Side-chain changes in a minibinder against Ruminococcus CheW

A phenylalanine on a β-strand of the target, the CheW protein from Ruminococcus, marked the site studied here. The binder was a helical minibinder of 73 residues. All structures were modelled, and every effect on binding described below was predicted by computation rather than measured.

Target sequence: MEESQNKYLIFTVDGRTFAMGFSDVRLIVPAQNACKVPDLPDYVDGTIVNEGKTVTVIDLRKRFGYPDRVTTDRECIIICDTKKSLGLLCDNITGFVETENDDIQPPPDVNNEVNPRFISGTFLHEGQPCFIITPELIIRPDDEEKFAALPE

Starting binder sequence: MKLVEKVKRVIRKARKALKEKAPKFSEDEIEKIEKMLDHQAFEAEKYAEEGDPSKLQFVLMRARALLKFIEEQ

Backbone model:
Amino acid sequence: MEESQNKYLIFTVDGRTFAMGFSDVRLIVPAQNACKVPDLPDYVDGTIVNEGKTVTVIDLRKRFGYPDRVTTDRECIIICDTKKSLGLLCDNITGFVETENDDIQPPPDVNNEVNPRFISGTFLHEGQPCFIITPELIIRPDDEEKFAALPE
Amino acid sequence: MKLVEKVKRVIRKARKALKEKAPKFSEDEIEKIEKMLDHQAFEAEKYAEEGDPSKLQFVLMRARALLKFIEEQ
């Protein structure tokens, strides 16, 4: 049984600040070249192997519809604590925080920076909006069967 | 002090701080933080052996961020 989420990993994508609850995070590793897999959605970077397991890496820039950029040494993959190991490629990990439930606001109805469908809540971090995402919201429902066929 | 030794020192401090702050964390959170620290220790050894100071700095930054978070609880 999981406890209420109050601790978050903070990371960036295209200059915007996101958060993911500790319960969803397994590991954080440097970005790695992913093995391309045919017929996966365009927002999938590919697969990598971590600790003997296949991790499917989602390119969060592509998933969120942000422009491509030149890669840097600071890019990270957040390996999620999910049945099929999902990895989220982000621009940088910036820290860890605890926030109180009272400080978490519902997602906005409309947001030009991030599609609200990805956001489960928001809070302020260092004076900037911080968008809470979960791995469950990242994969398009229509694409779930494509991911089920991948090896574990 | 060599960079890898800085990383190892921060990791040791983080483990000690986690034990002292254990009541502030759930069992699941402690397990996840310990796994993160274990992996950082593995990465530190790997990147030191490979002679990759850029990646060692990355490990140091993450270890320091985690230590600071634990201490602030």
């Amino acid at each position: 049984m999981e406890e209420s989420q109050n601790k978050y990993l903070i990371f960036t994508v295209d200059g915007r600040t996101f958060a993911m609850g500790f319960s969803d995070v397994r590991l954080i590793v440097p970005a790695q070249n992913a093995c391309k897999v045919p017929d996966l959605p365009d927002y999938v970077d590919g697969t990598i192997v971590n600790e003997g397991k296949t991790v499917t890496v989602i390119d969060l820039r592509k998933r969120f519809g942000y422009p491509d950029r030149v890669t840097t040494d600071r890019e990270c993959i957040i390996i999620c604590d999910t049945k099929k190991s999902l990895g989220l490629l982000c621009d940088n990990i910036t820290g860890f925080v605890e926030t109180e439930n009272d400080d978490i606001q519902p997602p906005p109805d409309v947001n030009n920076e991030v599609n609200p469908r990805f956001i489960s809540g928001t809070f302020l971090h260092e004076g900037q909006p911080c968008f809470i995402i979960t791995p469950e919201l990242i994969i398009r429902p229509d694409d779930e069967e494509k991911f089920a066929a991948l090896p574990e | 002090m060599k960079l890898v030794e800085k990383v190892k020192r921060v990791i040791r401090k983080a483990r000690k701080a986690l034990k002292e702050k254990a009541p502030k964390f759930s069992e699941d959170e402690i397990e996840k933080i310990e796994k993160m620290l274990d992996h950082q220790a593995f990465e530190a050894e790997k990147y030191a052996e490979e002679g990759d100071p850029s990646k060692l700095q990355f490990v140091l930054m993450r270890a320091r961020a985690l230590l600071k978070f634990i201490e602030e609880q």

That phenylalanine, target F96, initially met binder M36 from helix 2 and A65, L66 and F69 from helix 3. Helix 2 also ran along the target segment from F22 to P30. Each step applied one or more binder mutations to the baseline, the best design up to that point.

1. K32R made no appreciable difference in silico. On helix 2, the lysine had formed a salt bridge with target D81 and a hydrogen bond to the backbone of V25. Arginine kept both and also bonded to the backbone of target F22 and S23. These additions brought no evident gain, and the baseline stayed.

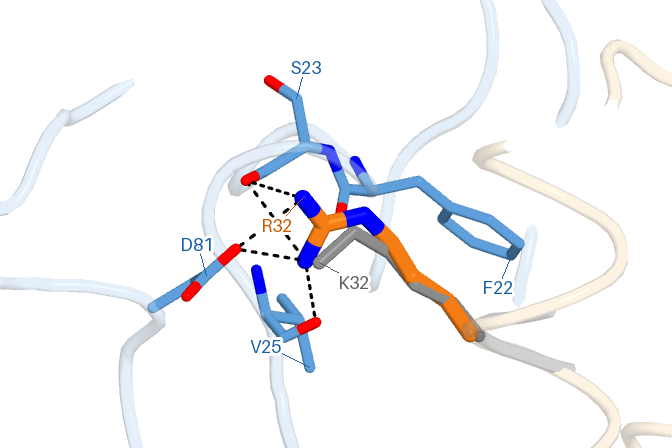
K32R beside target F22, S23, V25 and D81, with the old side chain gray, the new one orange and target residues blue. Throughout, dashed lines are the polar contacts of just the one model drawn; only those that persist from model to model count as bonds in the text.

2. H39T+F58V was predicted to be tolerated but was not adopted. H39 on helix 2 had rested against target L27 and V29, which threonine only grazed. F58 on helix 3 had covered target P30 and C76, whereas valine found no lasting partner. Neither ring appeared essential in this background.

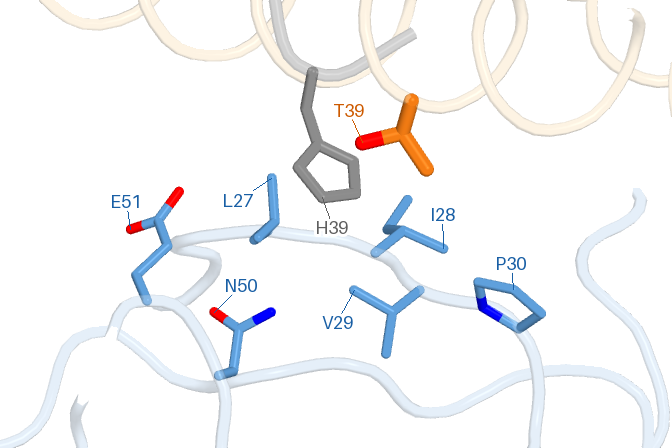
H39T with target L27, I28, V29 and P30.

3. With E29A, the modelled interface deteriorated severely. The helix 2 glutamate had lain against target K7 and paired with its positive charge, which alanine cannot do. The mutant could not be placed reliably on the target, suggesting that this pairing helped to position the binder. E29 was retained.

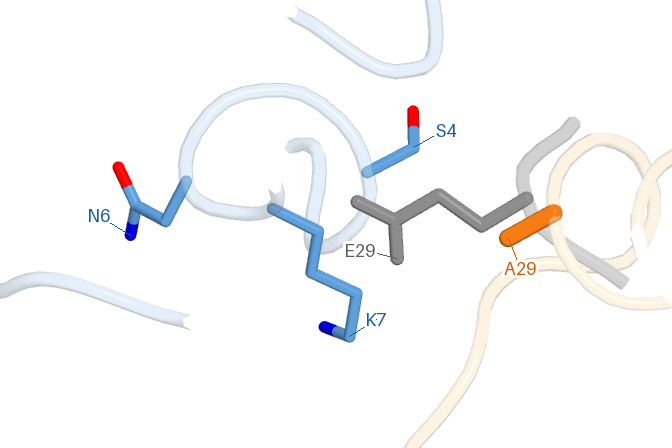
E29A near target S4, N6 and K7.

4. S54D left predicted binding essentially unchanged. The serine, on helix 3, had only brushed target D73, and aspartate put a second negative charge close to it. Any repulsion seemed to matter little, perhaps because the position was peripheral. The baseline was kept.

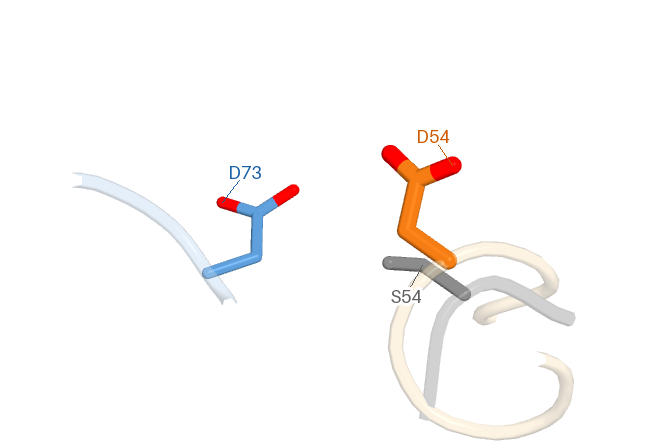
S54D opposite target D73.

5. A65L outperformed the baseline in silico. From helix 3, alanine had reached only target F96, while leucine extended over T94 and G95 as well. Glycine has no side chain, so the larger hydrophobic group probably filled open space above the strand. Although binder F69 lost contact with target E98, A65L was carried forward.

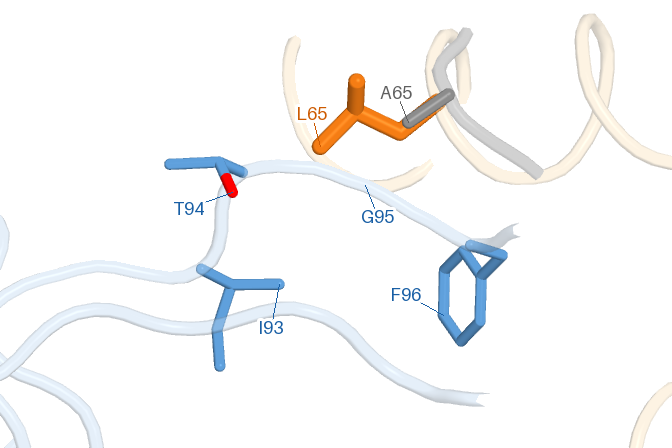
A65L with target I93, T94, G95 and F96.

6. K32R+K35R was expected to be a much stronger binder and became the baseline. R32 largely reproduced the lysine's bonds to target S23, V25 and D81. Further along helix 2, K35 had scarcely reached target L27, but R35 lay against R26 and L27 and hydrogen-bonded to the R26 backbone, despite the nearby like charge. Binder M36 also shifted from target F22 to F96, and F69 picked up F22. The neutral result of step 1 pointed toward R35, but K35R was never tested alone, and the arginines may have acted together.

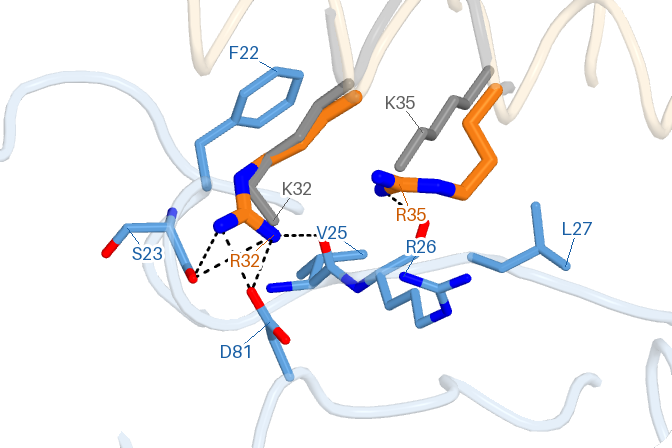
K32R+K35R along target F22, S23, V25, R26, L27 and D81.

7. L65H was predicted to be damaging and was set aside. Histidine touched the same target stretch as leucine, I93 to F96, but its polar ring was presumably less suited to burial there. Among other rearrangements, binder R35 lost its backbone bond to target R26, which may also have contributed.

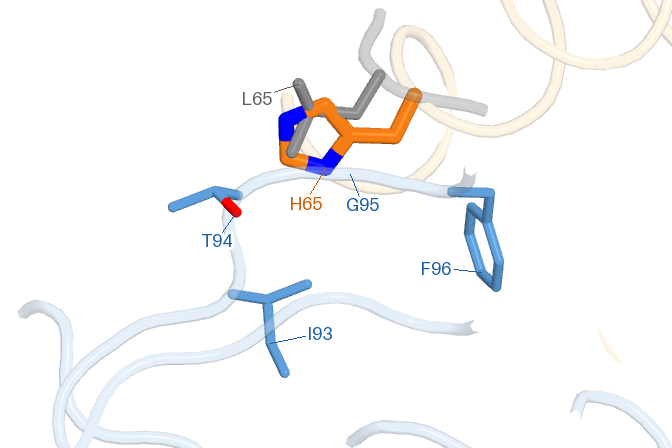
L65H over target I93, T94, G95 and F96.

8. L65A+F69Y underperformed by a wide margin in silico. In the baseline, these helix 3 residues had covered target I93 to V97, with F69 also reaching K7 and F22. The mutations shortened one side chain and added a hydroxyl to the other, and no dependable binding arrangement emerged. This step could not separate their effects, and both were discarded.

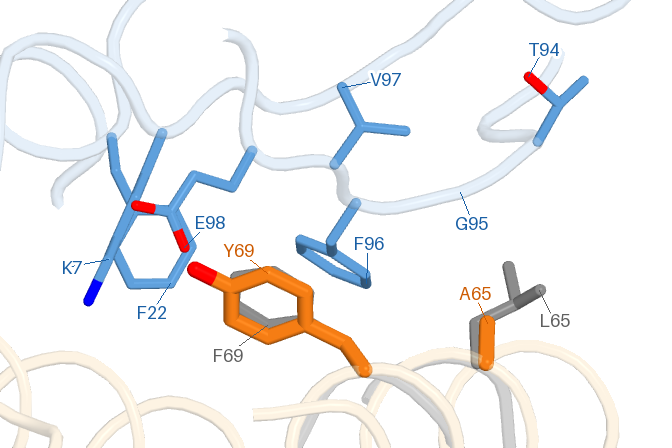
L65A+F69Y with target K7, F22, T94, G95, F96 and V97.

9. The modelled interface deteriorated sharply with F25W+E29L, which was dropped. Tryptophan, in the loop before helix 2, still touched target K7 as phenylalanine had. Leucine preserved the glutamate's contacts with target K7 and F22 but not the salt bridge. Together with step 3, this suggested that position 29 needed its charge, although the bulkier tryptophan could have shared the blame.

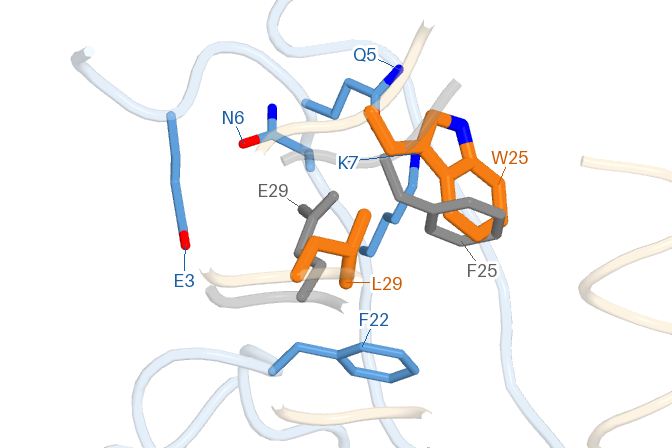
F25W+E29L near target Q5, N6, K7 and F22.

10. E43P+F69K was predicted to be highly damaging, and the baseline stood. E43 had leaned against target P30, and F69 against K7, F22, F96 and V97, whereas the mutant's placement was uncertain. Proline may have disrupted helix 2, and lysine would have brought a positive charge into a largely nonpolar patch beside target K7. Either could account for the result.

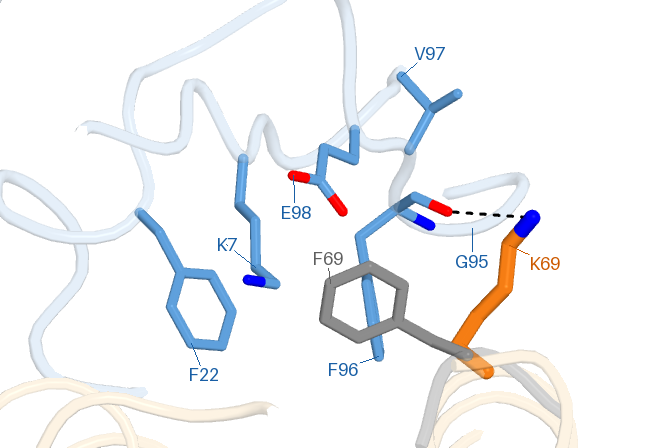
F69K with target K7, F22, F96 and V97.

11. The reversion L65A was expected to be a weaker binder. Alanine held only target F96, giving up I93, T94 and G95. This mirrored step 5 and supported keeping leucine. The decline was smaller than in step 8, implying that F69Y had added to the damage there.

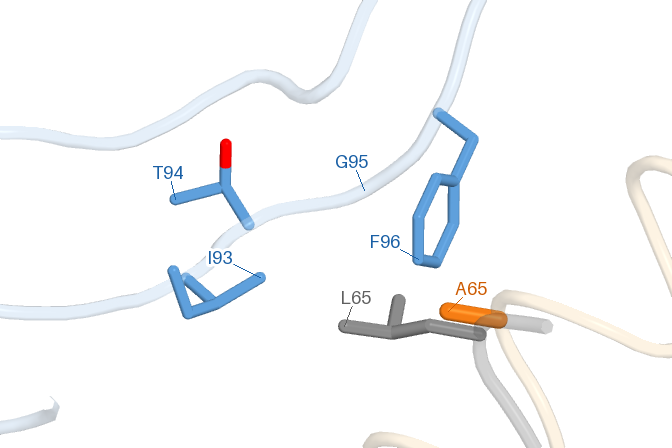
L65A above target I93, T94, G95 and F96.

12. F58Y underperformed in silico and was not kept. Phenylalanine had contacted target P30, R74 and C76. Tyrosine gained hydrogen bonds to target N92 and the R74 backbone but left P30. Since valine had been tolerated in step 2 without touching P30, the cost may instead have come from accommodating the hydroxyl.

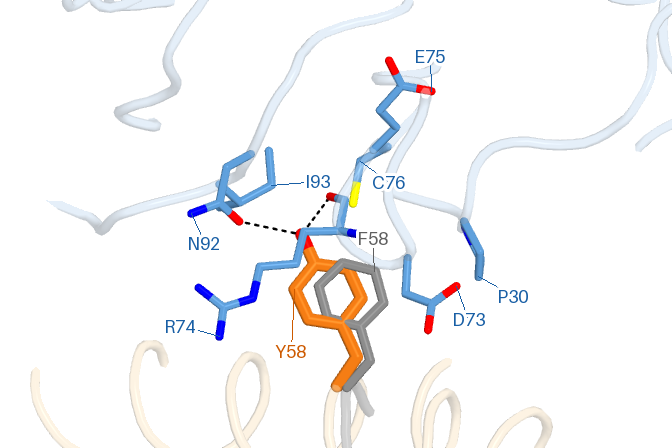
F58Y among target P30, R74, C76 and N92.

13. Under D28E, the modelled interface deteriorated, so aspartate remained. Near the start of helix 2, it had only skimmed target S23, and glutamate made no persistent contact. These local contacts did not explain the outcome. Elsewhere, binder R62 gained a backbone bond to target I28, while R35 lost its bond to R26, and M36 and E43 lost contact with F96 and P30, respectively.

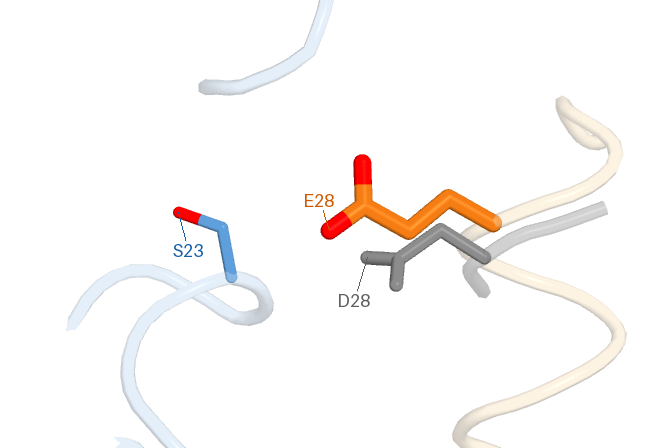
D28E near target S23.

14. M36Q was predicted to be advantageous and was adopted as the baseline. Methionine, in the middle of helix 2, had made nonpolar contacts with target V25, I28 and F96. Glutamine kept only I28, but hydrogen-bonded to its backbone. An amide of similar length probably suited this spot because it could satisfy a polar main-chain group on the target strand.

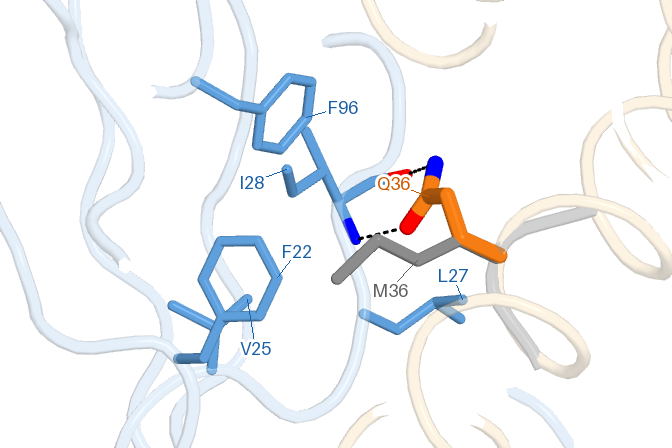
M36Q with target V25, L27, I28 and F96.

15. Q36L gave a weaker expected binder, and glutamine was retained. Leucine exchanged the bond to target I28 for nonpolar contacts with F22, L27 and F96. Binder R62 bonded to the I28 backbone instead, while K24, H39 and E43 lost contacts. Like methionine, leucine cannot donate a side-chain hydrogen bond, which supported the interpretation of step 14.

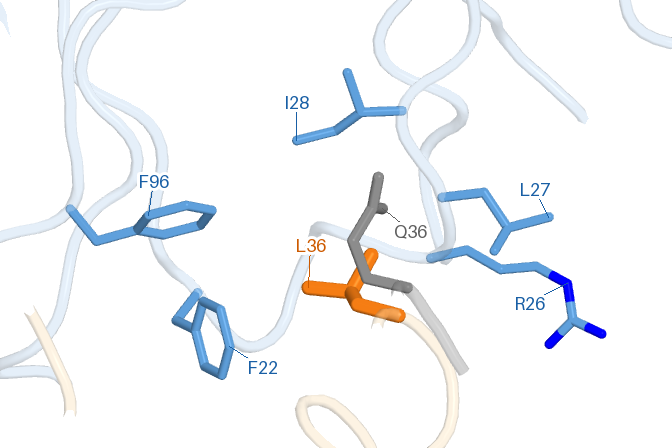
Q36L with target F22, L27, I28 and F96.

16. Y47Q was neutral in silico and left the baseline in place. The tyrosine, late in helix 2, had made only glancing contact with target P30, and glutamine had no stable partner. Several other binder residues moved toward target D73 or lost contacts nearby, without evident net effect.

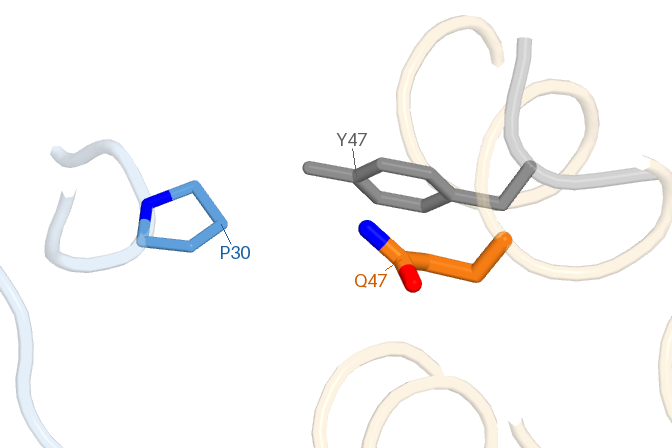
Y47Q near target P30.

The best design was that of step 14, carrying K32R+K35R+M36Q+A65L. It greatly outperformed the starting design in silico, and its interface was modelled with confidence.

Final binder sequence: MKLVEKVKRVIRKARKALKEKAPKFSEDEIERIERQLDHQAFEAEKYAEEGDPSKLQFVLMRARLLLKFIEEQ

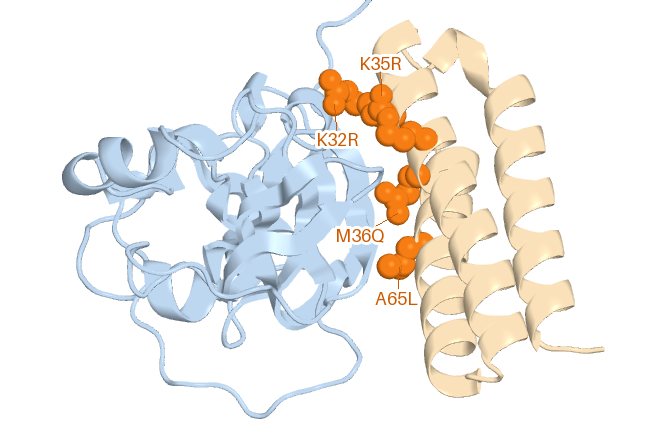
The final complex, with the target pale blue, the binder pale orange and side chains that differ from the start shown as orange spheres.

Overall, the predictions favored three features in a binder to this target. The first was an acidic partner for target K7, supplied by binder E29. The second was nonpolar cover for the target surface from I93 to V97, supplied by L65, L66 and F69, with leucine preferred to alanine or histidine at position 65. The third was a row of long hydrogen-bond donors facing the target backbone from S23 to I28: R32, which also paired with target D81, R35 and Q36. The two arginines were advantageous as a pair. Binder positions 39, 47 and 54 accepted the replacements tried, and position 58 accepted valine alongside H39T.

The predictions argued against removing the charge at position 29, placing a hydrophobic side chain at 36, lengthening D28 or adding a hydroxyl to F58. Tyrosine or lysine at 69, proline at 43 and tryptophan at 25 were also suspect, although each was tested only with another mutation.